Scientist: The target is a DUF3052 domain-containing protein from Kutzneria sp., possibly just one domain of it: MEPSGRRKLCSDTKVFAGADVVLAFYRRHADLSDDVTTLVSGLAVTSSLWVCWPRRAGGHRSDITDNLLRELLLPTGLVDVKVAALSQDWSGLKFMWRKELRHLRV

The starting binder is this nanobody: QVQLQESGGGLVQAGGSLRLSCAASGNIDNVYLMGWYRQAPGKERELVAGIVGGSIPLYADSVKGRFTISRDNAKNTVYLQMNSLKPEDTAVYYCAVHSLDKPRGWETLVYWGQGTQVTVSS

Backbone model:
Amino acid sequence: MEPSGRRKLCSDTKVFAGADVVLAFYRRHADLSDDVTTLVSGLAVTSSLWVCWPRRAGGHRSDITDNLLRELLLPTGLVDVKVAALSQDWSGLKFMWRKELRHLRV
Amino acid sequence: QVQLQESGGGLVQAGGSLRLSCAASGNIDNVYLMGWYRQAPGKERELVAGIVGGSIPLYADSVKGRFTISRDNAKNTVYLQMNSLKPEDTAVYYCAVHSLDKPRGWETLVYWGQGTQVTVSS
Repeated sequence: MEPSGRRKLCSDTKVFAGADVVLAFYRRHADLSDDVTTLVSGLAVTSSLWVCWPRRAGGHRSDITDNLLRELLLPTGLVDVKVAALSQDWSGLKFMWRKELRHLRV
Repeated sequence: QVQLQESGGGLVQAGGSLRLSCAASGNIDNVYLMGWYRQAPGKERELVAGIVGGSIPLYADSVKGRFTISRDNAKNTVYLQMNSLKPEDTAVYYCAVHSLDKPRGWETLVYWGQGTQVTVSS
């Protein structure tokens, strides 16, 4: 559950960036698609990106799936490395830069 | 299938410049990397520069600040501008395209150019 009062990017999206991890929460496919380039270009080569969407087992509905995440993010040079339920309400898929790209710098 | 046409190698004195080009044709819809590897005699092939996601340039530390990769989207062509060349840059340079094979579980396929020799004399 997102904390109340926190600013959202488009509508219900939220991005939290730490030193080694970026957490990005999306409810709608369109909002995620709009943000892909920003998420990827801002991701340090040593960092991971969790893209999170409403968990169906928690009673939520969403047009986001793990396959959609792969469709959007694998063409950018990221690769999915882990799936998890991050909470009762959120599923997440962890992305990292592909191994062959981690020795490169922007 | 992806076909790659490279050009631009040659012999140059240290401190000089060369520009490599690589035109890609065929099925490039699922390409995540277009870039350049190099291989010096007795060494492993190394990725030195690439454009990921169609727009983000990445560089190896050994060439950053001296090499610039760019892409002409209309021609599906990538260029590697190599400035301040050093004898250590002597290698065969290979254009490469990394693509995804969605029907086979998102497998990576790598396509290679035939290579172009770059020789930097001291």

Where do they meet?

Colleague: The target's site includes helical residues T37, V40 and S41, another helical patch from R70 to T76, and the stretch from W97 to the terminal V106. The nanobody reaches it with all three CDR loops and some framework. Numbering runs sequentially along each chain and follows no antibody scheme. All structures and binding outcomes here are computed rather than measured.

Scientist: What does L100V do in the binder's CDR3?

Colleague: Predicted binding is about unchanged, so the starting design remains the running best. Leucine rests against target L74 and P75, whereas the shorter valine only grazes them and R98. Binder L58 and K102 gain packing against target R105 and E71, respectively, which may offset the loss.

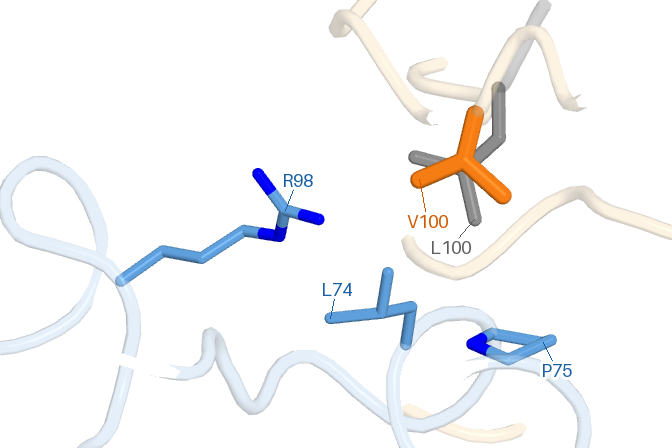
The L100V swap is shown with the old side chain in gray, the new one in orange, and target L74, P75 and R98 in blue. These views use one predicted model apiece and draw its polar contacts as dashes; a bond that most other predictions lack is treated as absent in the text.

Scientist: And L33K, in CDR1?

Colleague: It is predicted to impair binding severely. Leucine makes a hydrophobic contact with target L101, and with lysine the nanobody cannot be placed reliably. Partly burying a charge against that leucine is probably costly.

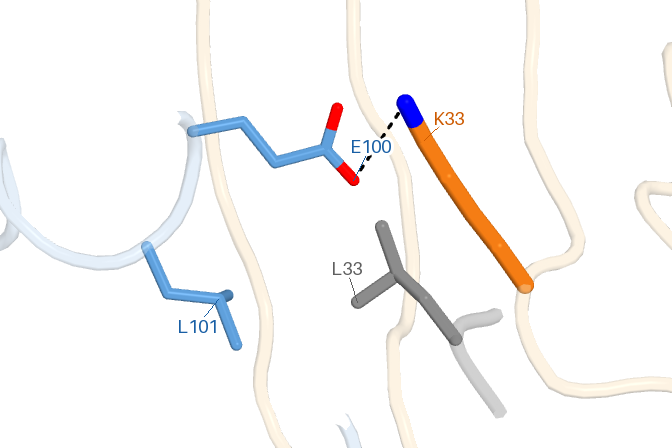
Binder swap L33K is shown beside target E100 and L101.

Scientist: How about I56L, in CDR2?

Colleague: This variant outperforms the start in silico and becomes the running best. Isoleucine lies against target V40 and S41, while leucine lightly touches W97 and V106 instead. Binder W106 gains a hydrogen bond to target N67, but binder Y32 and V52 lose their packing with target G77 and W97, respectively. Moving the side chain's branch away from the backbone may ease the fit, though these mixed changes don't clearly explain the gain.

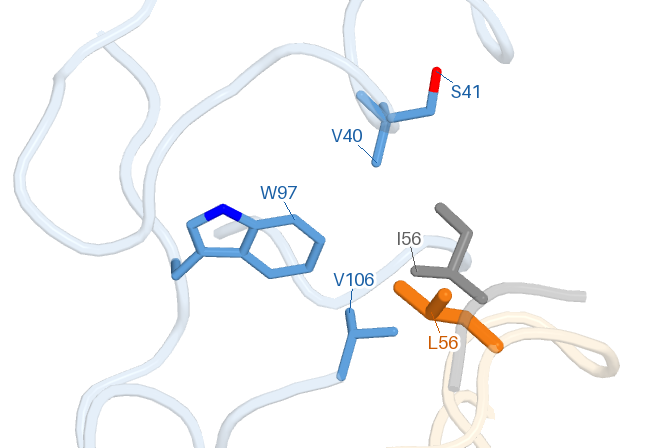
The I56L swap appears with target V40, S41, W97 and V106.

Scientist: What happens with V52Y, in the same loop?

Colleague: The calculation strongly disfavors it. Valine sits against target L101 in the running best, and the tyrosine variant yields no dependable binding arrangement. The likely reason is that a space suited to a small hydrophobic group cannot take a large ring.

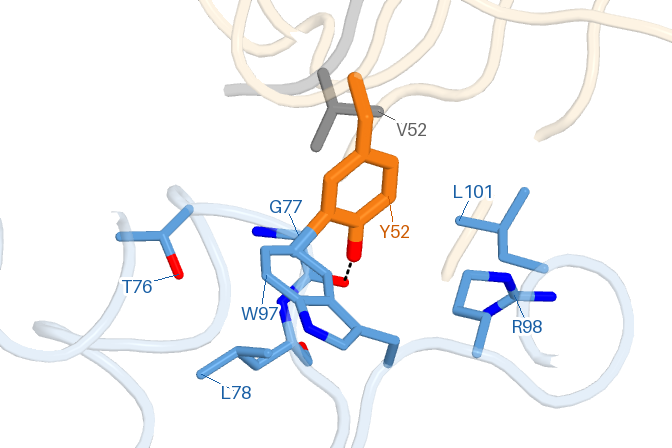
The V52Y swap is shown among target T76, G77, L78, W97, R98 and L101.

Scientist: What about H98Y, in CDR3?

Colleague: That swap is expected to hurt. Histidine both lies against target E100 and hydrogen-bonds to it, whereas tyrosine keeps only the packing. Binder Y32 also trades its hydrogen bond to E100 for one to target R98. Binder L47 gains contact with E100, but that seems a poor substitute for the carboxylate's polar partners.

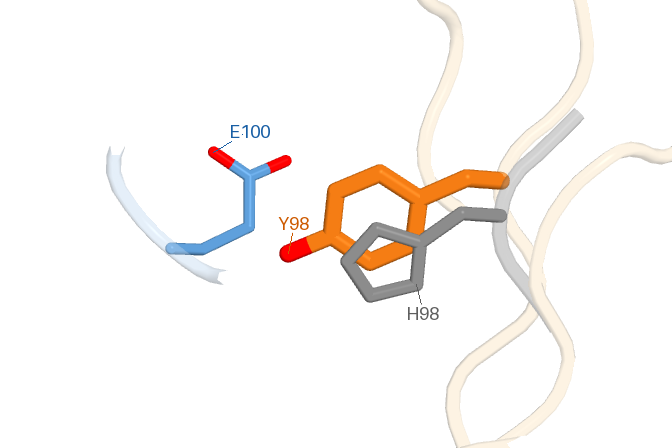
Binder swap H98Y is shown next to target E100.

Scientist: How does Y32V fare, in CDR1?

Colleague: It underperforms the running best in silico. Tyrosine spans target P75 and R98 and hydrogen-bonds to E100. Valine retains only the P75 contact, presumably because it is short and has no hydroxyl. Added packing between binder L47 and target E100 apparently doesn't compensate.

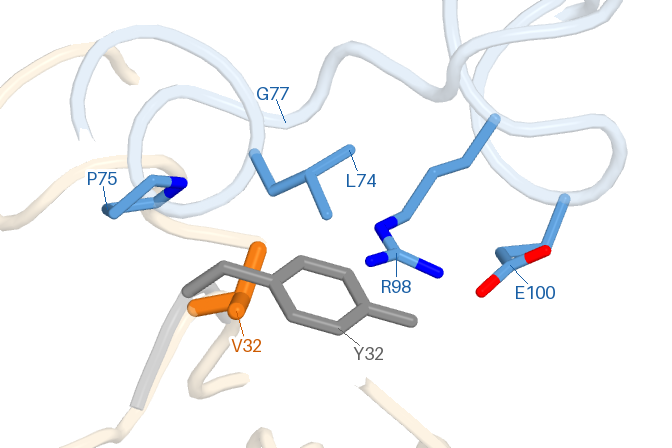
The Y32V swap appears with target L74, P75, G77, R98 and E100.

Scientist: And leucine there, Y32L?

Colleague: The predicted effect is strongly negative, with no trustworthy model of the complex. Leucine, like valine, lacks the flat ring that lies against target P75 and R98 and the hydroxyl that reaches E100. That suggests hydrophobicity alone is insufficient, although it doesn't explain why leucine fares worse than valine.

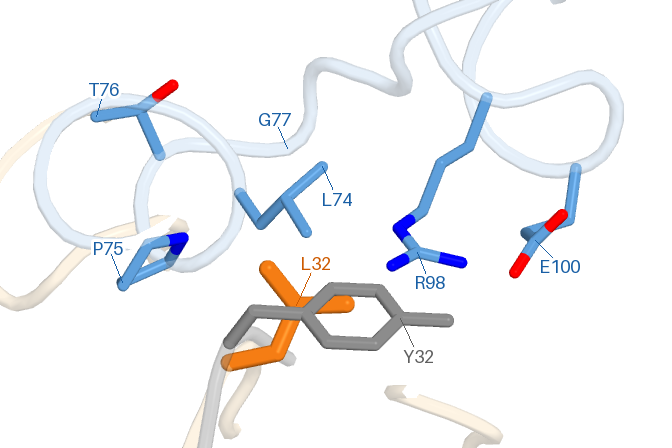
The Y32L swap is shown with target L74, P75, T76, G77, R98 and E100.

Scientist: What does G53S do in CDR2?

Colleague: It is predicted to impair binding. Glycine and serine both just brush target P75 and T76, but the hydrogen bond from binder W106 to target N67 disappears. The local contacts offer no explanation. Perhaps the loop needs glycine's small size or backbone freedom.

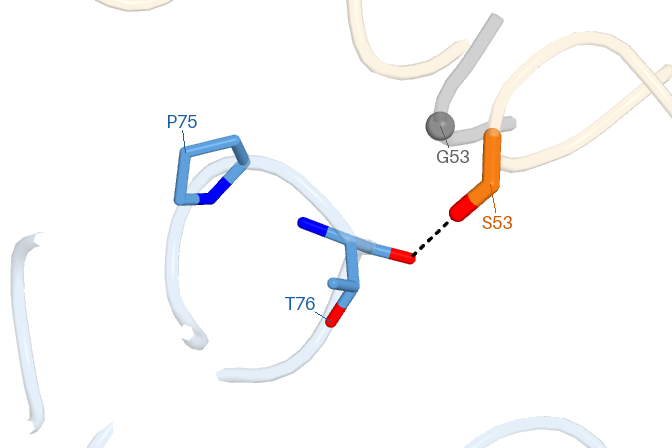
Binder swap G53S is shown near target P75 and T76.

Scientist: And S55F, a little further along?

Colleague: This one is predicted to improve binding, making I56L/S55F the running best. Serine has no consistent contact with the target, while phenylalanine reaches T37 and V40, whose methyl groups plausibly offer the ring a nonpolar surface. Packing also appears between binder Y32 and target G77, binder V52 and target W97, and binder L56 and target S41. Together these seem to outweigh the lost hydrogen bonds from binder W106 to target N67 and binder T108 to target R98.

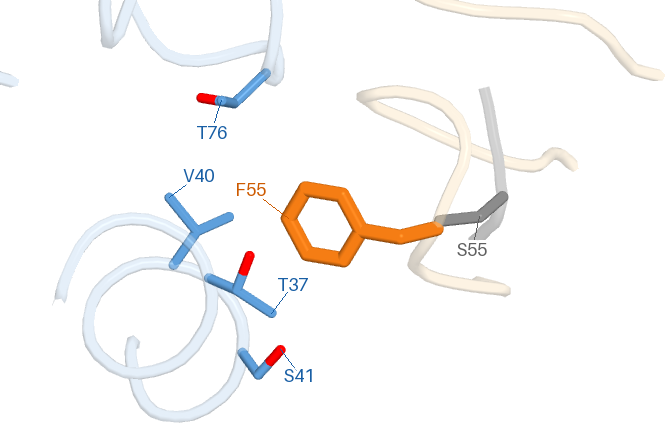
The S55F swap appears with target T37, V40, S41 and T76.

Scientist: How does L58M compare, also in CDR2?

Colleague: It is favored by the calculation, so the running best is now I56L/S55F/L58M. Leucine contacts target L104 and V106, and methionine keeps those while adding R105. Its longer, flexible side chain may follow the target's tail more closely while staying hydrophobic.

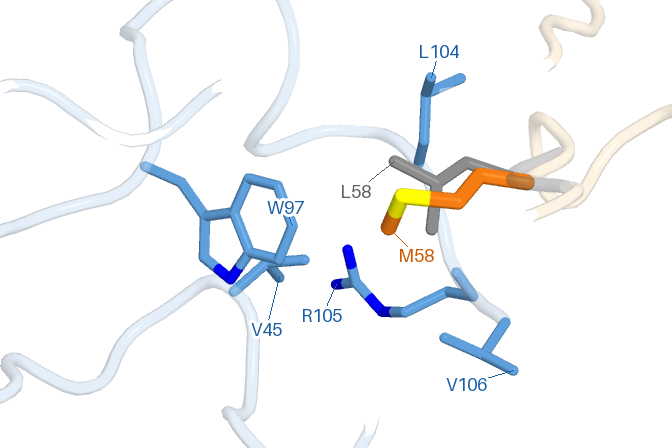
The L58M swap is shown among target V45, W97, L104, R105 and V106.

Scientist: What about T108P, in CDR3?

Colleague: The predicted effect is neutral, and the swap is not kept. In the running best, threonine no longer hydrogen-bonds to target R98 and merely skims it, as does proline. There is probably little left to lose by removing the hydroxyl.

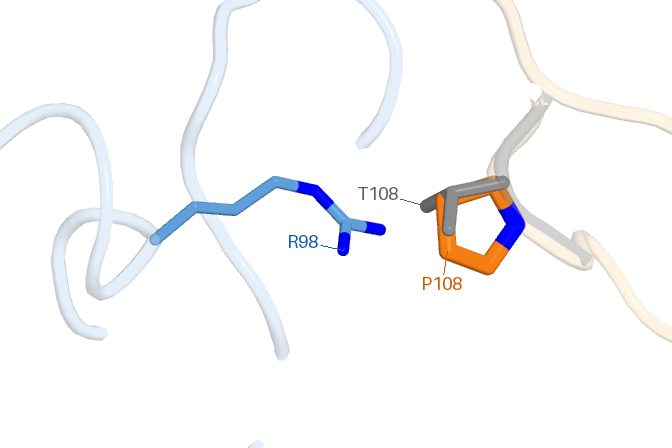
Binder swap T108P is shown beside target R98.

Scientist: And P57I, in CDR2?

Colleague: It performs about the same in silico, so proline stays. Either residue makes only glancing contact with target R105 and V106. Binder F55 picks up packing against target T76 without evident benefit, and the loop seems not to depend on proline's rigidity.

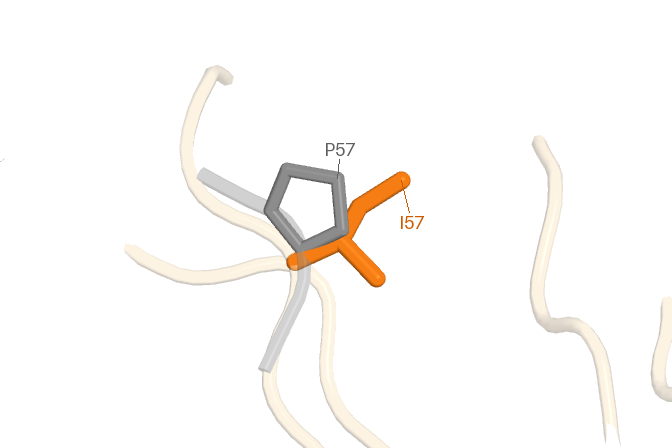
The P57I swap is shown alone, with no target residue close enough to be drawn.

Scientist: What happens with L56V, next door?

Colleague: It is expected to hurt. In the running best, leucine nestles against target S41, W97 and V106, whereas valine only grazes V40, S41 and V106. Both valine and the original isoleucine branch right beside the backbone, so leucine's more distant branch may be what lets it bridge these surfaces.

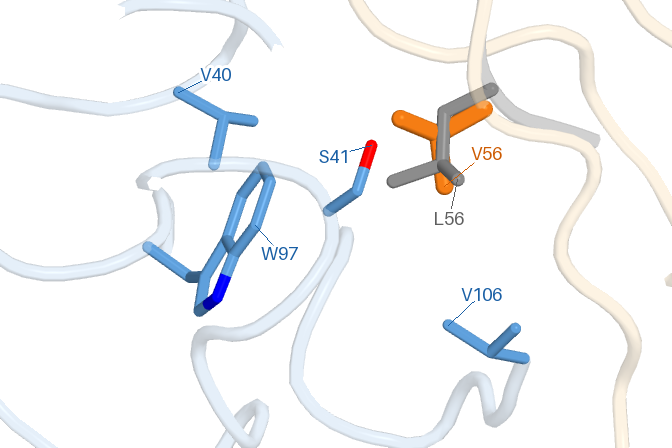
The L56V swap appears with target V40, S41, W97 and V106.

Scientist: How does G53T fare in that loop?

Colleague: It underperforms by a wide margin in silico. Threonine loses even glycine's faint contact with target P75 and T76. Binder Y32 leaves target G77 and switches its hydrogen bond from E100 to R98, binder L33 loses target L101, and binder V52 and F55 settle against target T76. Taken with serine, this suggests that a side chain here disturbs the interface, and a bulkier one disturbs it more.

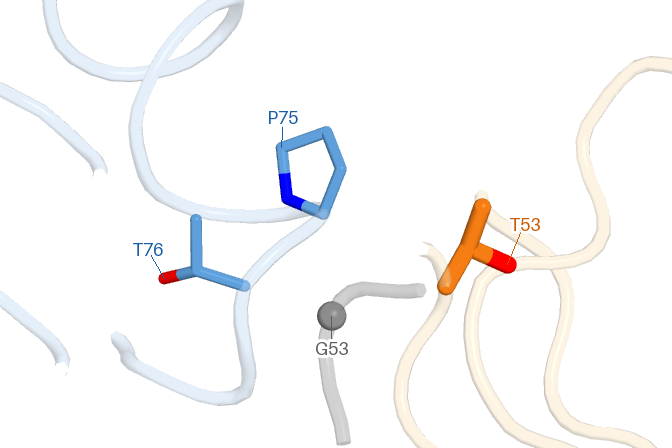
Binder swap G53T is shown near target P75 and T76.

Scientist: What about Y32R, back in CDR1?

Colleague: The calculation disfavors it. Arginine keeps tyrosine's contacts with target P75, G77 and R98 and forms a salt bridge with E100, but it also brings a positive charge close to R98. Target L101 loses its packing with this position and with binder L33 and V52. Binder M58 shifts from target V106 to W97, and binder L100 gains target P75. Charge repulsion and poorer coverage of L101 plausibly cost more than the salt bridge returns.

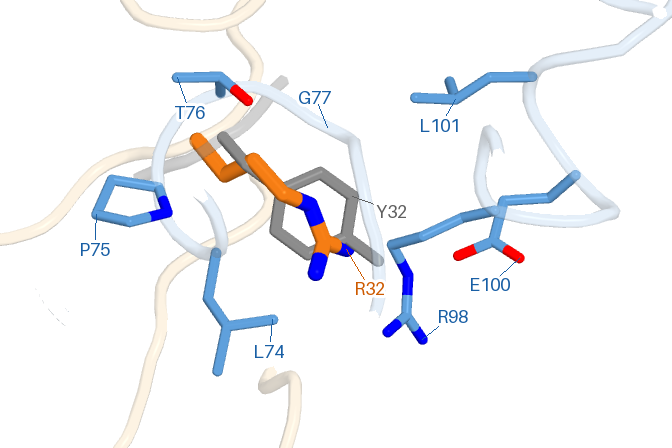
The Y32R swap is shown with target L74, P75, T76, G77, R98, E100 and L101.

Scientist: And Y59L, in CDR2?

Colleague: It is expected neither to help nor to hurt, and the running best stands. Both residues form the same backbone-to-backbone hydrogen bond with target R105. That bond doesn't involve the side chain, which probably explains the tolerance.

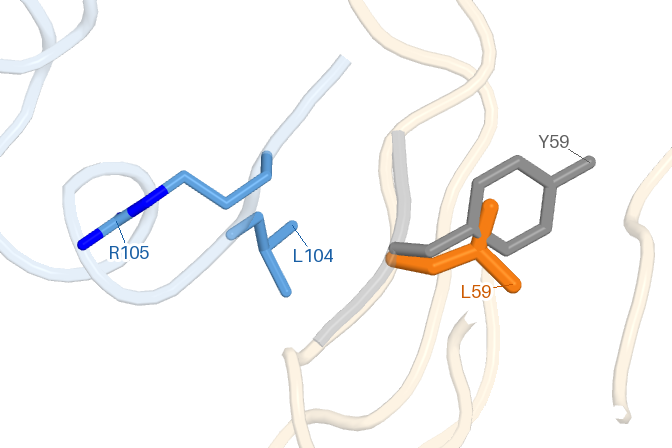
The Y59L swap appears beside target L104 and R105.

Scientist: What does N30M do in CDR1?

Colleague: Predicted binding hardly moves, so asparagine is retained. Asparagine and methionine each only brush target P75. Extra hydrophobicity seems to earn nothing when the side chain finds no surface to cover.

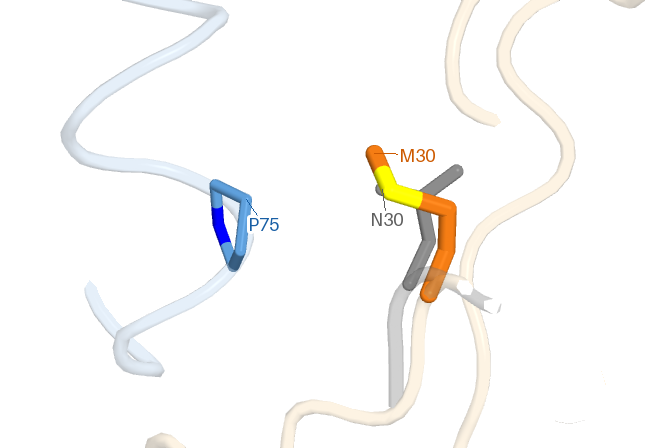
Binder swap N30M is shown near target P75.

Scientist: And its neighbor, V31I?

Colleague: The calculation has no real preference, and valine stays. Both residues sit at the fringe of target P75, and isoleucine's extra carbon creates no firmer contact.

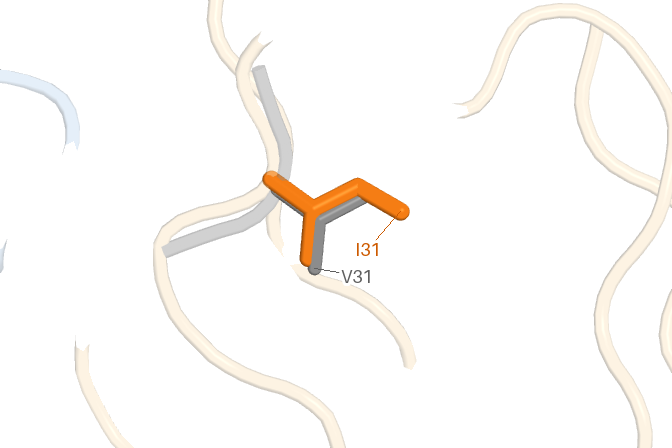
The V31I swap is shown with no target residue near enough to be drawn.

Scientist: Which design comes out best overall?

Colleague: The I56L/S55F/L58M variant, with all its swaps in CDR2. It far outperforms the start in silico, and its interface is predicted with confidence.

Its sequence is: QVQLQESGGGLVQAGGSLRLSCAASGNIDNVYLMGWYRQAPGKERELVAGIVGGFLPMYADSVKGRFTISRDNAKNTVYLQMNSLKPEDTAVYYCAVHSLDKPRGWETLVYWGQGTQVTVSS

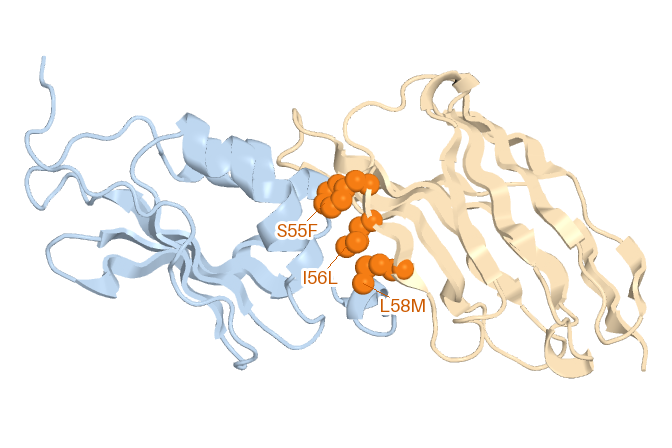
The whole final complex is shown with the target in pale blue, the binder in pale orange, and the changed side chains F55, L56 and M58 as orange spheres.

Scientist: So what does this target want from a binder?

Colleague: The predictions favor well-fitted hydrophobic side chains in CDR2: an aromatic ring at 55 for target T37 and V40, leucine at 56 for target S41, W97 and V106, and methionine at 58 along the target's tail. They also favor keeping binder Y32 and H98 as hydrogen-bond partners for target E100, binder L33 and V52 as nonpolar neighbors of target L101, and glycine at 53.

In the model, binder K102 forms a salt bridge with target E71, and binder W106 covers target R70, E71 and L74. Framework residues L47 and K64 also contact the target's tail, but no variant tests these positions. Binder positions 30, 31, 57, 59, 100 and 108 tolerate the swap tried at each, without gain.

The predictions argue against a positive charge at binder position 32 or 33, an aliphatic residue at 32, tyrosine at 52 or 98, an added side chain at 53, and branching next to the backbone at 56.